# Substitutions in a nanobody against a MaoC-like protein

The target was a MaoC-like domain-containing protein from the Patescibacteria group.

Target sequence: MKFEDINVGYETEPVLCSFSEEDIKAFAKLSGDQSPLHLDDGFARTKGYKGRLAHGLLVASKFSYLVGMVIPGKDSLYLSQNLNFHRPILAGEKFKVKGTVVSKSESTKIVEIKMEIFDSEGRVAVEGRALVKII

Starting nanobody, numbered sequentially along the chain: QVQLQESGGGSVQAGGSLRLSCVASGSNIRLVGVDWYRQAPGKQRELVAGIMGERYTAYGDFVKGRFTISRDNAKNTVYLQMDSLKPEDTAVYYCAAIIARGDGVSKKYWGHGTQVTVSS

In silico complex, binder last:
Amino acid sequence: MKFEDINVGYETEPVLCSFSEEDIKAFAKLSGDQSPLHLDDGFARTKGYKGRLAHGLLVASKFSYLVGMVIPGKDSLYLSQNLNFHRPILAGEKFKVKGTVVSKSESTKIVEIKMEIFDSEGRVAVEGRALVKII
Amino acid sequence: QVQLQESGGGSVQAGGSLRLSCVASGSNIRLVGVDWYRQAPGKQRELVAGIMGERYTAYGDFVKGRFTISRDNAKNTVYLQMDSLKPEDTAVYYCAAIIARGDGVSKKYWGHGTQVTVSS
Repeated sequence: MKFEDINVGYETEPVLCSFSEEDIKAFAKLSGDQSPLHLDDGFARTKGYKGRLAHGLLVASKFSYLVGMVIPGKDSLYLSQNLNFHRPILAGEKFKVKGTVVSKSESTKIVEIKMEIFDSEGRVAVEGRALVKII
Repeated sequence: QVQLQESGGGSVQAGGSLRLSCVASGSNIRLVGVDWYRQAPGKQRELVAGIMGERYTAYGDFVKGRFTISRDNAKNTVYLQMDSLKPEDTAVYYCAAIIARGDGVSKKYWGHGTQVTVSS
């Protein structure tokens, strides 16, 4: 997407996503985060959860999908991202990912994107803002 | 109400320095960034420099390291330090401030301009 075509106020269509137990195991191996909270349903239940949780950063990785594939897409450089984790996402739980263009700078060719993940009950699970340069 | 105030213009001899300020004020505002423009008589407005977020800066080619943009978040202020000024830098300088209210979508606000005059 060209910088000139990116409008402040634009909202992406929410994308329905989920992570299987296999996806979570793969991320645990890749990242090295082998915490039983992510790999063992029994352990997670002892901590008050319905089952194992996807890693917060695995869930947030869908923000990379937004930047690289949706807005702005292939001609972009991911500069920064802040993240706040409000609620967990369970293995197999369906969630939605949405982005909103909130600012753009003509001089820097940078856009600011507000990014949100909503859990299966529609509550905000993860949110943050990215700065992305159009190259 | 969001208010935008430019200052720091004036007259200076070639080789001198000036510091422009772009100050945003209003309740529950966030100064996301600033684009600085200039316009000399009979010429089109041109981008001078800008800052987005805390540290992502850009400069026009004609700046050649003479200008430095910085910000003070506590004061919602962006500065344009202009060193080694040349007569060619004579223009009205405008800040275009990118301002969000709370978590909302930002708007661009333009200052009224500040005159910079560089005499040879």

All structures and binding outcomes here are computed predictions, with no experimental affinity measurements behind them.

1. The first mutant, D35E in CDR1, left predicted binding about the same. D35 had hydrogen-bonded to the target's S105 and S107 and to the backbone of E106 and S107. The longer glutamate kept these bonds, suggesting that either acid suited this cluster of donors. The starting design remained the baseline.

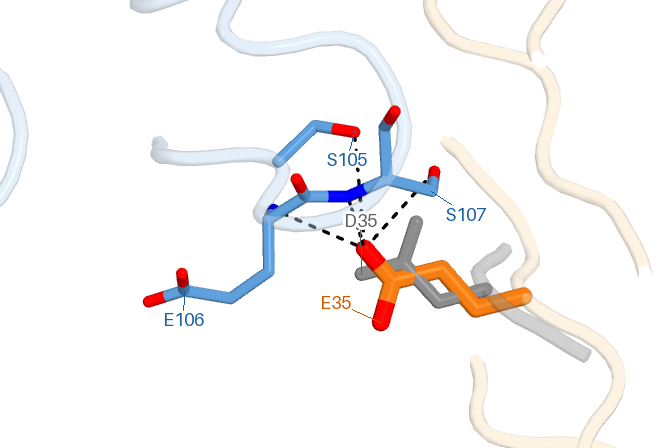
D35E beside target S105, E106 and S107, with the old side chain gray, the new one orange and target residues blue. Throughout, dashed lines are the polar contacts of just the one model drawn; the text counts only contacts that most of the models share.

2. M52A in CDR2 was predicted to diminish binding. Methionine had stretched across target S103, K104, S105, T108, I110 and L131, whereas alanine reached only I110. The binder's R30 also lost its salt bridge to target E112. The methyl group was probably too small to cover this patch, and the substitution was dropped.

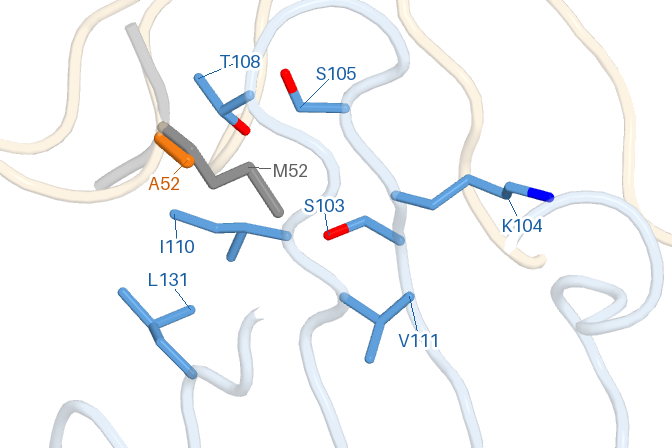
M52A with the target patch that includes S105, T108, I110 and L131.

3. With D35K, the predicted effect was strongly negative. No reliable pose emerged, so the new contacts could not be read. Lysine cannot accept hydrogen bonds from the target's serines and backbone as the acids did, which may explain the loss.

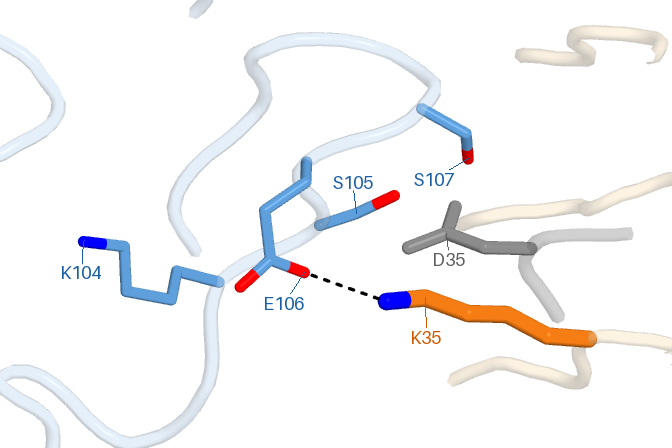
D35K near target K104, S105, E106 and S107.

4. Y56I in CDR2 lowered predicted binding. Tyrosine had hydrogen-bonded to the backbone of target L79 while resting against L79, I110 and L131. Isoleucine kept some hydrophobic contact but lost the bond and L131, and several hydrogen bonds from the binder's D35 disappeared too. The site appeared to favor a long ring with a polar tip, and tyrosine stayed.

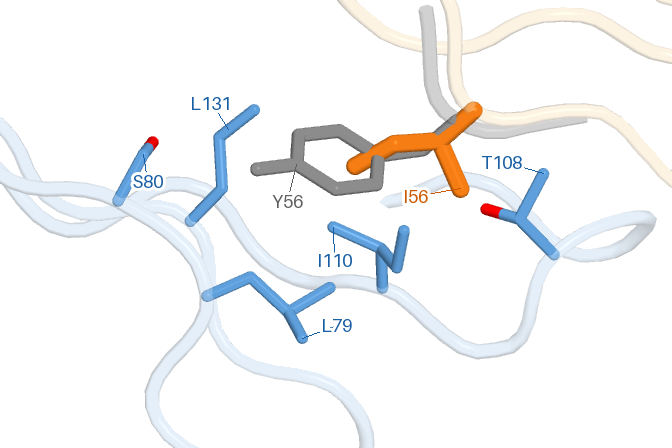
Y56I beside target L79, I110 and L131.

5. D35R was predicted to diminish binding sharply. Like lysine, arginine gave no dependable pose. Although target E106 was nearby, a long, positive hydrogen-bond donor was apparently a poor replacement for the compact acceptor.

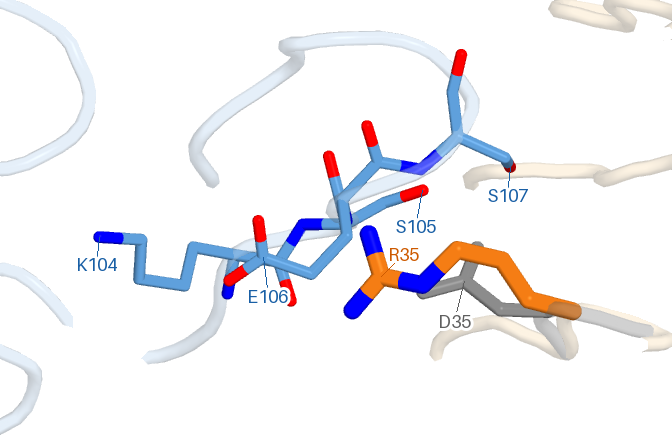
D35R overlaid on the baseline pose near target S105, E106 and S107.

6. Combining D35L, G50V and I98M had a strongly negative predicted effect. The complex could not be modelled with confidence. Leucine removed the hydrogen-bonding acid, valine added bulk where G50 had grazed target S107 and T108, and methionine replaced an isoleucine lying against target S105. Any of these could have contributed.

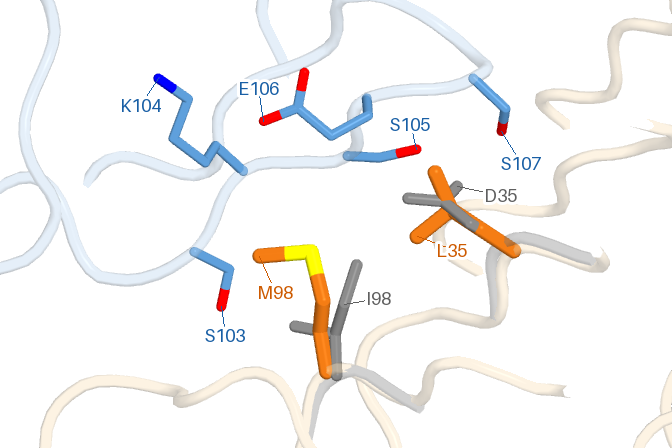
D35L and I98M overlaid on the baseline pose along target S103 to S107.

7. V105T in CDR3 made little difference to predicted binding. Valine had sat against target V8 and V102, while the more polar threonine only brushed R129. The binder's R30 lost its salt bridge, but G50 gained a backbone hydrogen bond to target S107. Gains and losses may have balanced, and the baseline stood.

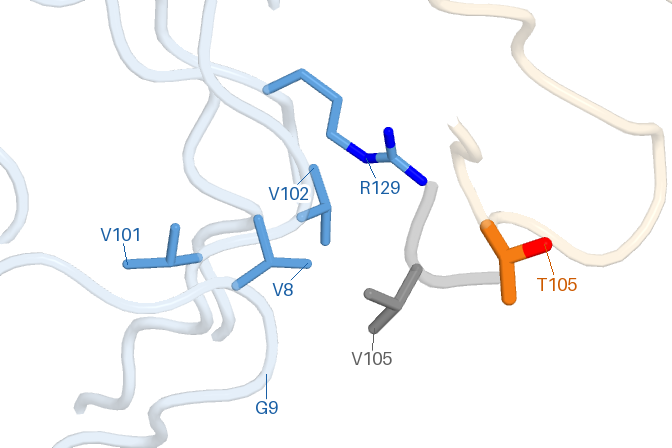
V105T among target V8, V102 and R129.

8. The predicted effect of I98G, D103S and S106T together was neutral. Glycine gave up the contact with target S105, while serine kept the backbone bond to target R129. Threonine preserved the bonds to the backbone of target V102 but lost the one to S103. Bonds made through the main chain probably helped the loop tolerate new side chains. None of these substitutions was kept.

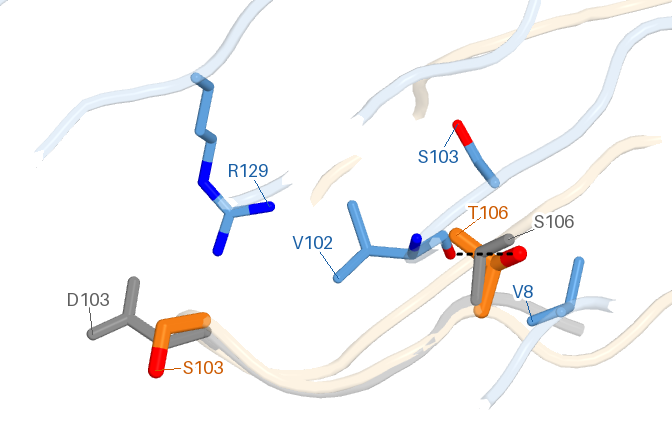
S106T and D103S near target V102, S103 and R129.

9. I98L in CDR3 was predicted to boost binding, and it became the baseline. Leucine leaned on target S105 just as isoleucine had, while the binder's D35 lost its bonds to S105 and to the backbone of E106 and S107. The contacts did not explain the gain, though they suggested that D35 did not need its full network.

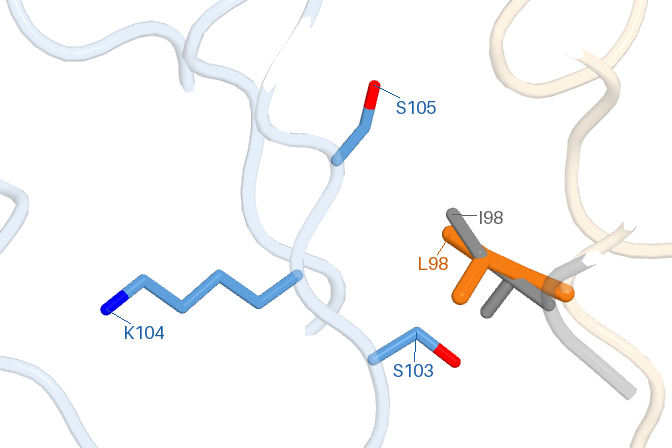
I98L beside target S103, K104 and S105.

10. For G50F in CDR2, predicted binding fell steeply against the new baseline. The ring pressed on target T108, where glycine had made only glancing contact. Meanwhile the binder's L47 lost target S107, M52 lost T108 and Y56 lost I110. The ring probably acted as a wedge in a tight space, and it was discarded.

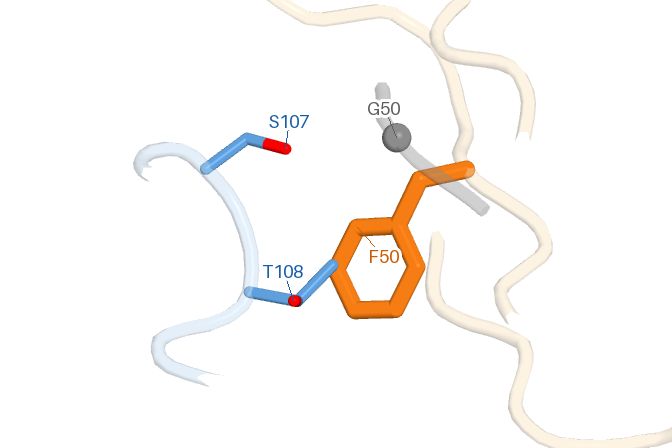
G50F next to target S107 and T108.

11. G50A, R101G and V105L together had a positive predicted effect, and all were carried forward. Alanine still only skimmed target S107 and T108, and neither residue at binder position 101 made lasting contact. Leucine kept target V8 and V102 and reached G9 as well, while the binder's R30 settled against target R129. Better coverage of the hydrophobic patch was a plausible reason, but no substitution could be credited alone.

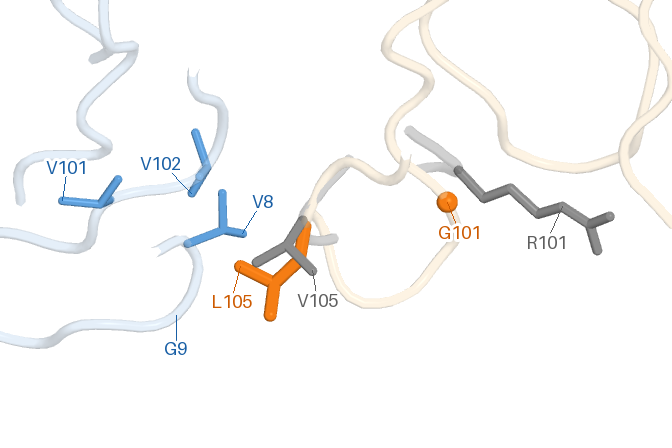
V105L and R101G with target V8, G9, V101 and V102.

12. The mutant with R30E, Y56I and S106I was predicted to diminish binding severely. It yielded no trustworthy pose. Glutamate put a negative charge where arginine had paired with target E112, and the isoleucines removed hydroxyls that had bonded to target L79, V102 and S103. Y56I had already been unfavorable alone, but each substitution's share here was unknown.

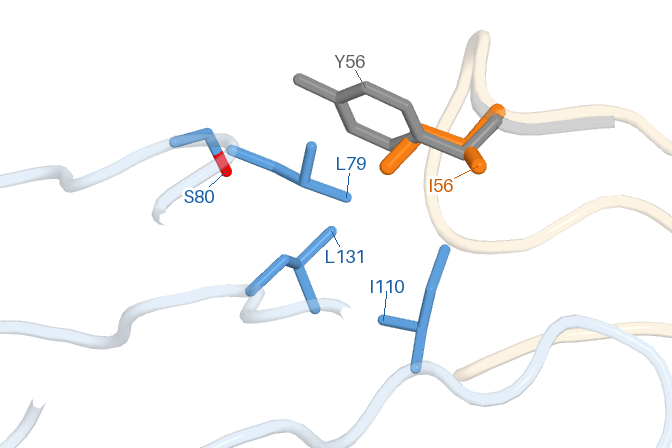
Y56I overlaid on the baseline pose near target L79, I110 and L131.

13. L105I left predicted binding essentially unchanged. Isoleucine held on to target V102 but no longer reached V8 or G9. As with the earlier threonine, less contact here carried little cost, which cautioned against crediting leucine for the gain in mutant 11. The baseline kept L105.

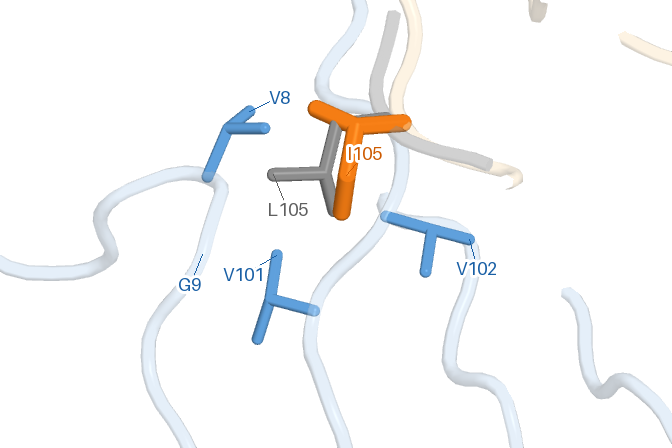
L105I beside target V8, G9 and V102.

14. L98N had a large negative effect on predicted binding. Asparagine traded leucine's contact with target S105 for a hydrogen bond to the backbone of K104. Lost packing alone was an unlikely explanation, since glycine had been tolerated here in mutant 8. Partly burying a polar amide may have cost more than the bond returned, and leucine stayed.

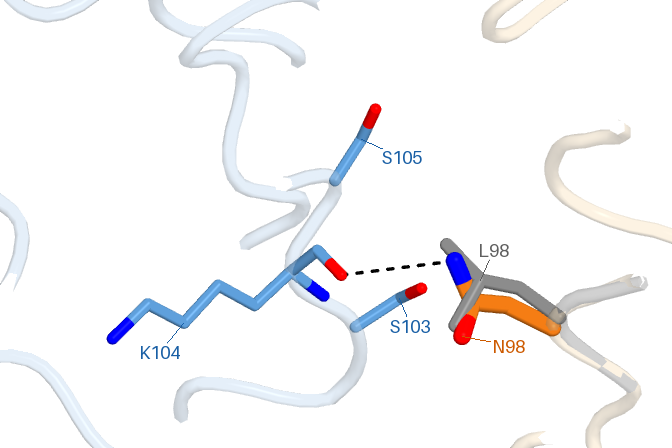
L98N alongside target S103, K104 and S105.

15. Together, I29L, M52F and K107Y were predicted to diminish binding greatly. Binder positions 29 and 107 had no stable target contact before or after. Phenylalanine kept methionine's contacts with target S105, T108 and I110 and added S103, E112 and L131, while the binder's R30 stopped resting on R129. The wider footprint did not account for the decline, and the baseline held.

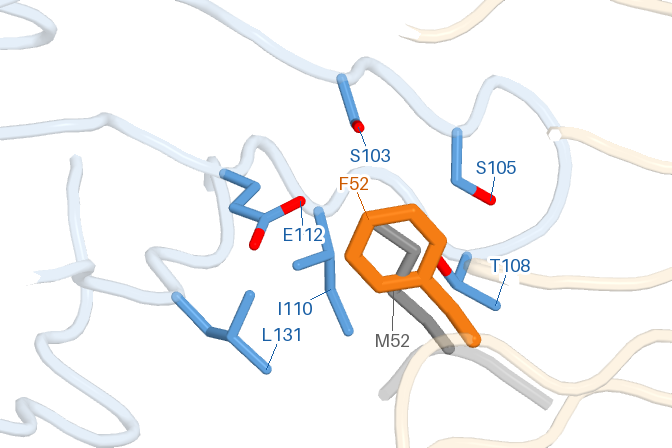
M52F among target S103, S105, T108, I110, E112 and L131.

16. With I29L, A50G and M52F, the predicted effect was negative. L29 again made no steady contact, and G50 grazed only target S107. Phenylalanine touched target S103, S105 and I110 but missed T108, and the binder's Y56 lost its bond to the L79 backbone. A rigid ring may have fitted less well than flexible methionine, though M52F was never tested without I29L. This set was also dropped.

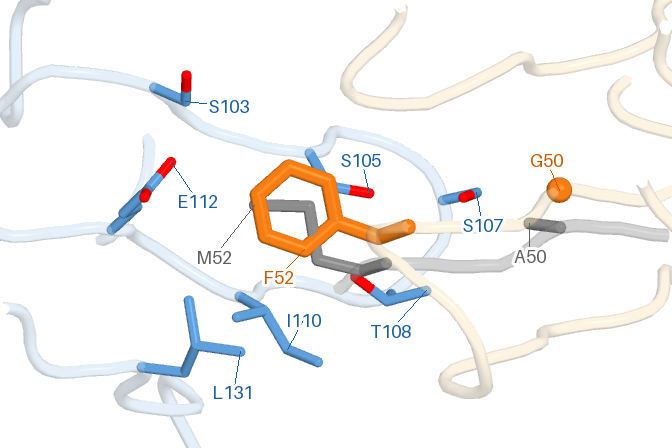
M52F and A50G near target S103, S105, S107, T108 and I110.

17. R30F in CDR1 was predicted to diminish binding substantially. Arginine had formed a salt bridge with target E112 and lain against R129 despite their like charges, whereas phenylalanine made no persistent contact. The charged surface probably suited arginine better. The salt bridge may not have been the whole story, since mutant 7 had lost it with little net effect.

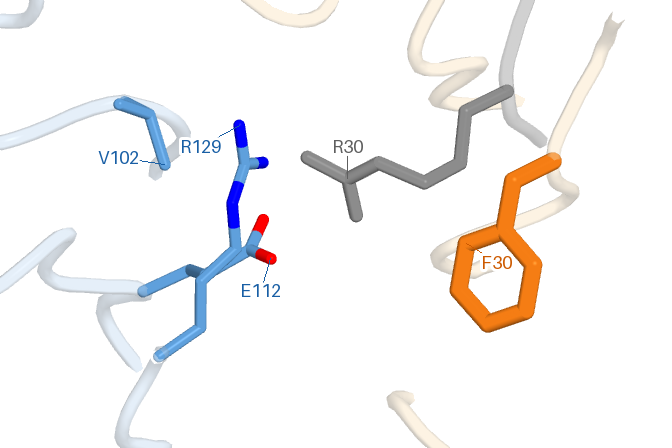
R30F near target V102, E112 and R129.

The best design overall was mutant 11, carrying G50A, I98L, R101G and V105L. Its predicted binding was far better than that of the starting nanobody, and its interface was modelled with confidence.

Final sequence: QVQLQESGGGSVQAGGSLRLSCVASGSNIRLVGVDWYRQAPGKQRELVAAIMGERYTAYGDFVKGRFTISRDNAKNTVYLQMDSLKPEDTAVYYCAALIAGGDGLSKKYWGHGTQVTVSS

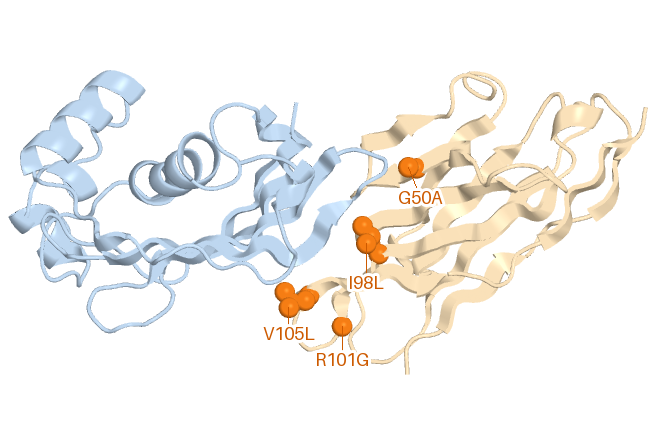
The final complex, with the target pale blue, the binder pale orange and the side chains that differ from the start as orange spheres.

For this target, the predictions favored an acid at binder position 35 facing target S107, and arginine at position 30 beside target E112 and R129. In CDR2, they favored methionine at 52 across target S105, T108 and I110, with tyrosine at 56 covering L79, I110 and L131 and bonding to the L79 backbone. Position 50 did best when small, as glycine or alanine.

In CDR3, the preferred residue at 98 was leucine, against target S105. A small hydroxyl side chain at 106 supported bonding to the target's V102 backbone, while position 105, near target V8 and V102, tolerated several aliphatic residues and threonine.

The predictions argued against positive charge at binder position 35, aromatic rings at 30 or 50, shorter side chains at 52 or 56, and asparagine at 98. Phenylalanine at 52 and glutamate at 30 also looked unfavorable, although both were seen only in combinations.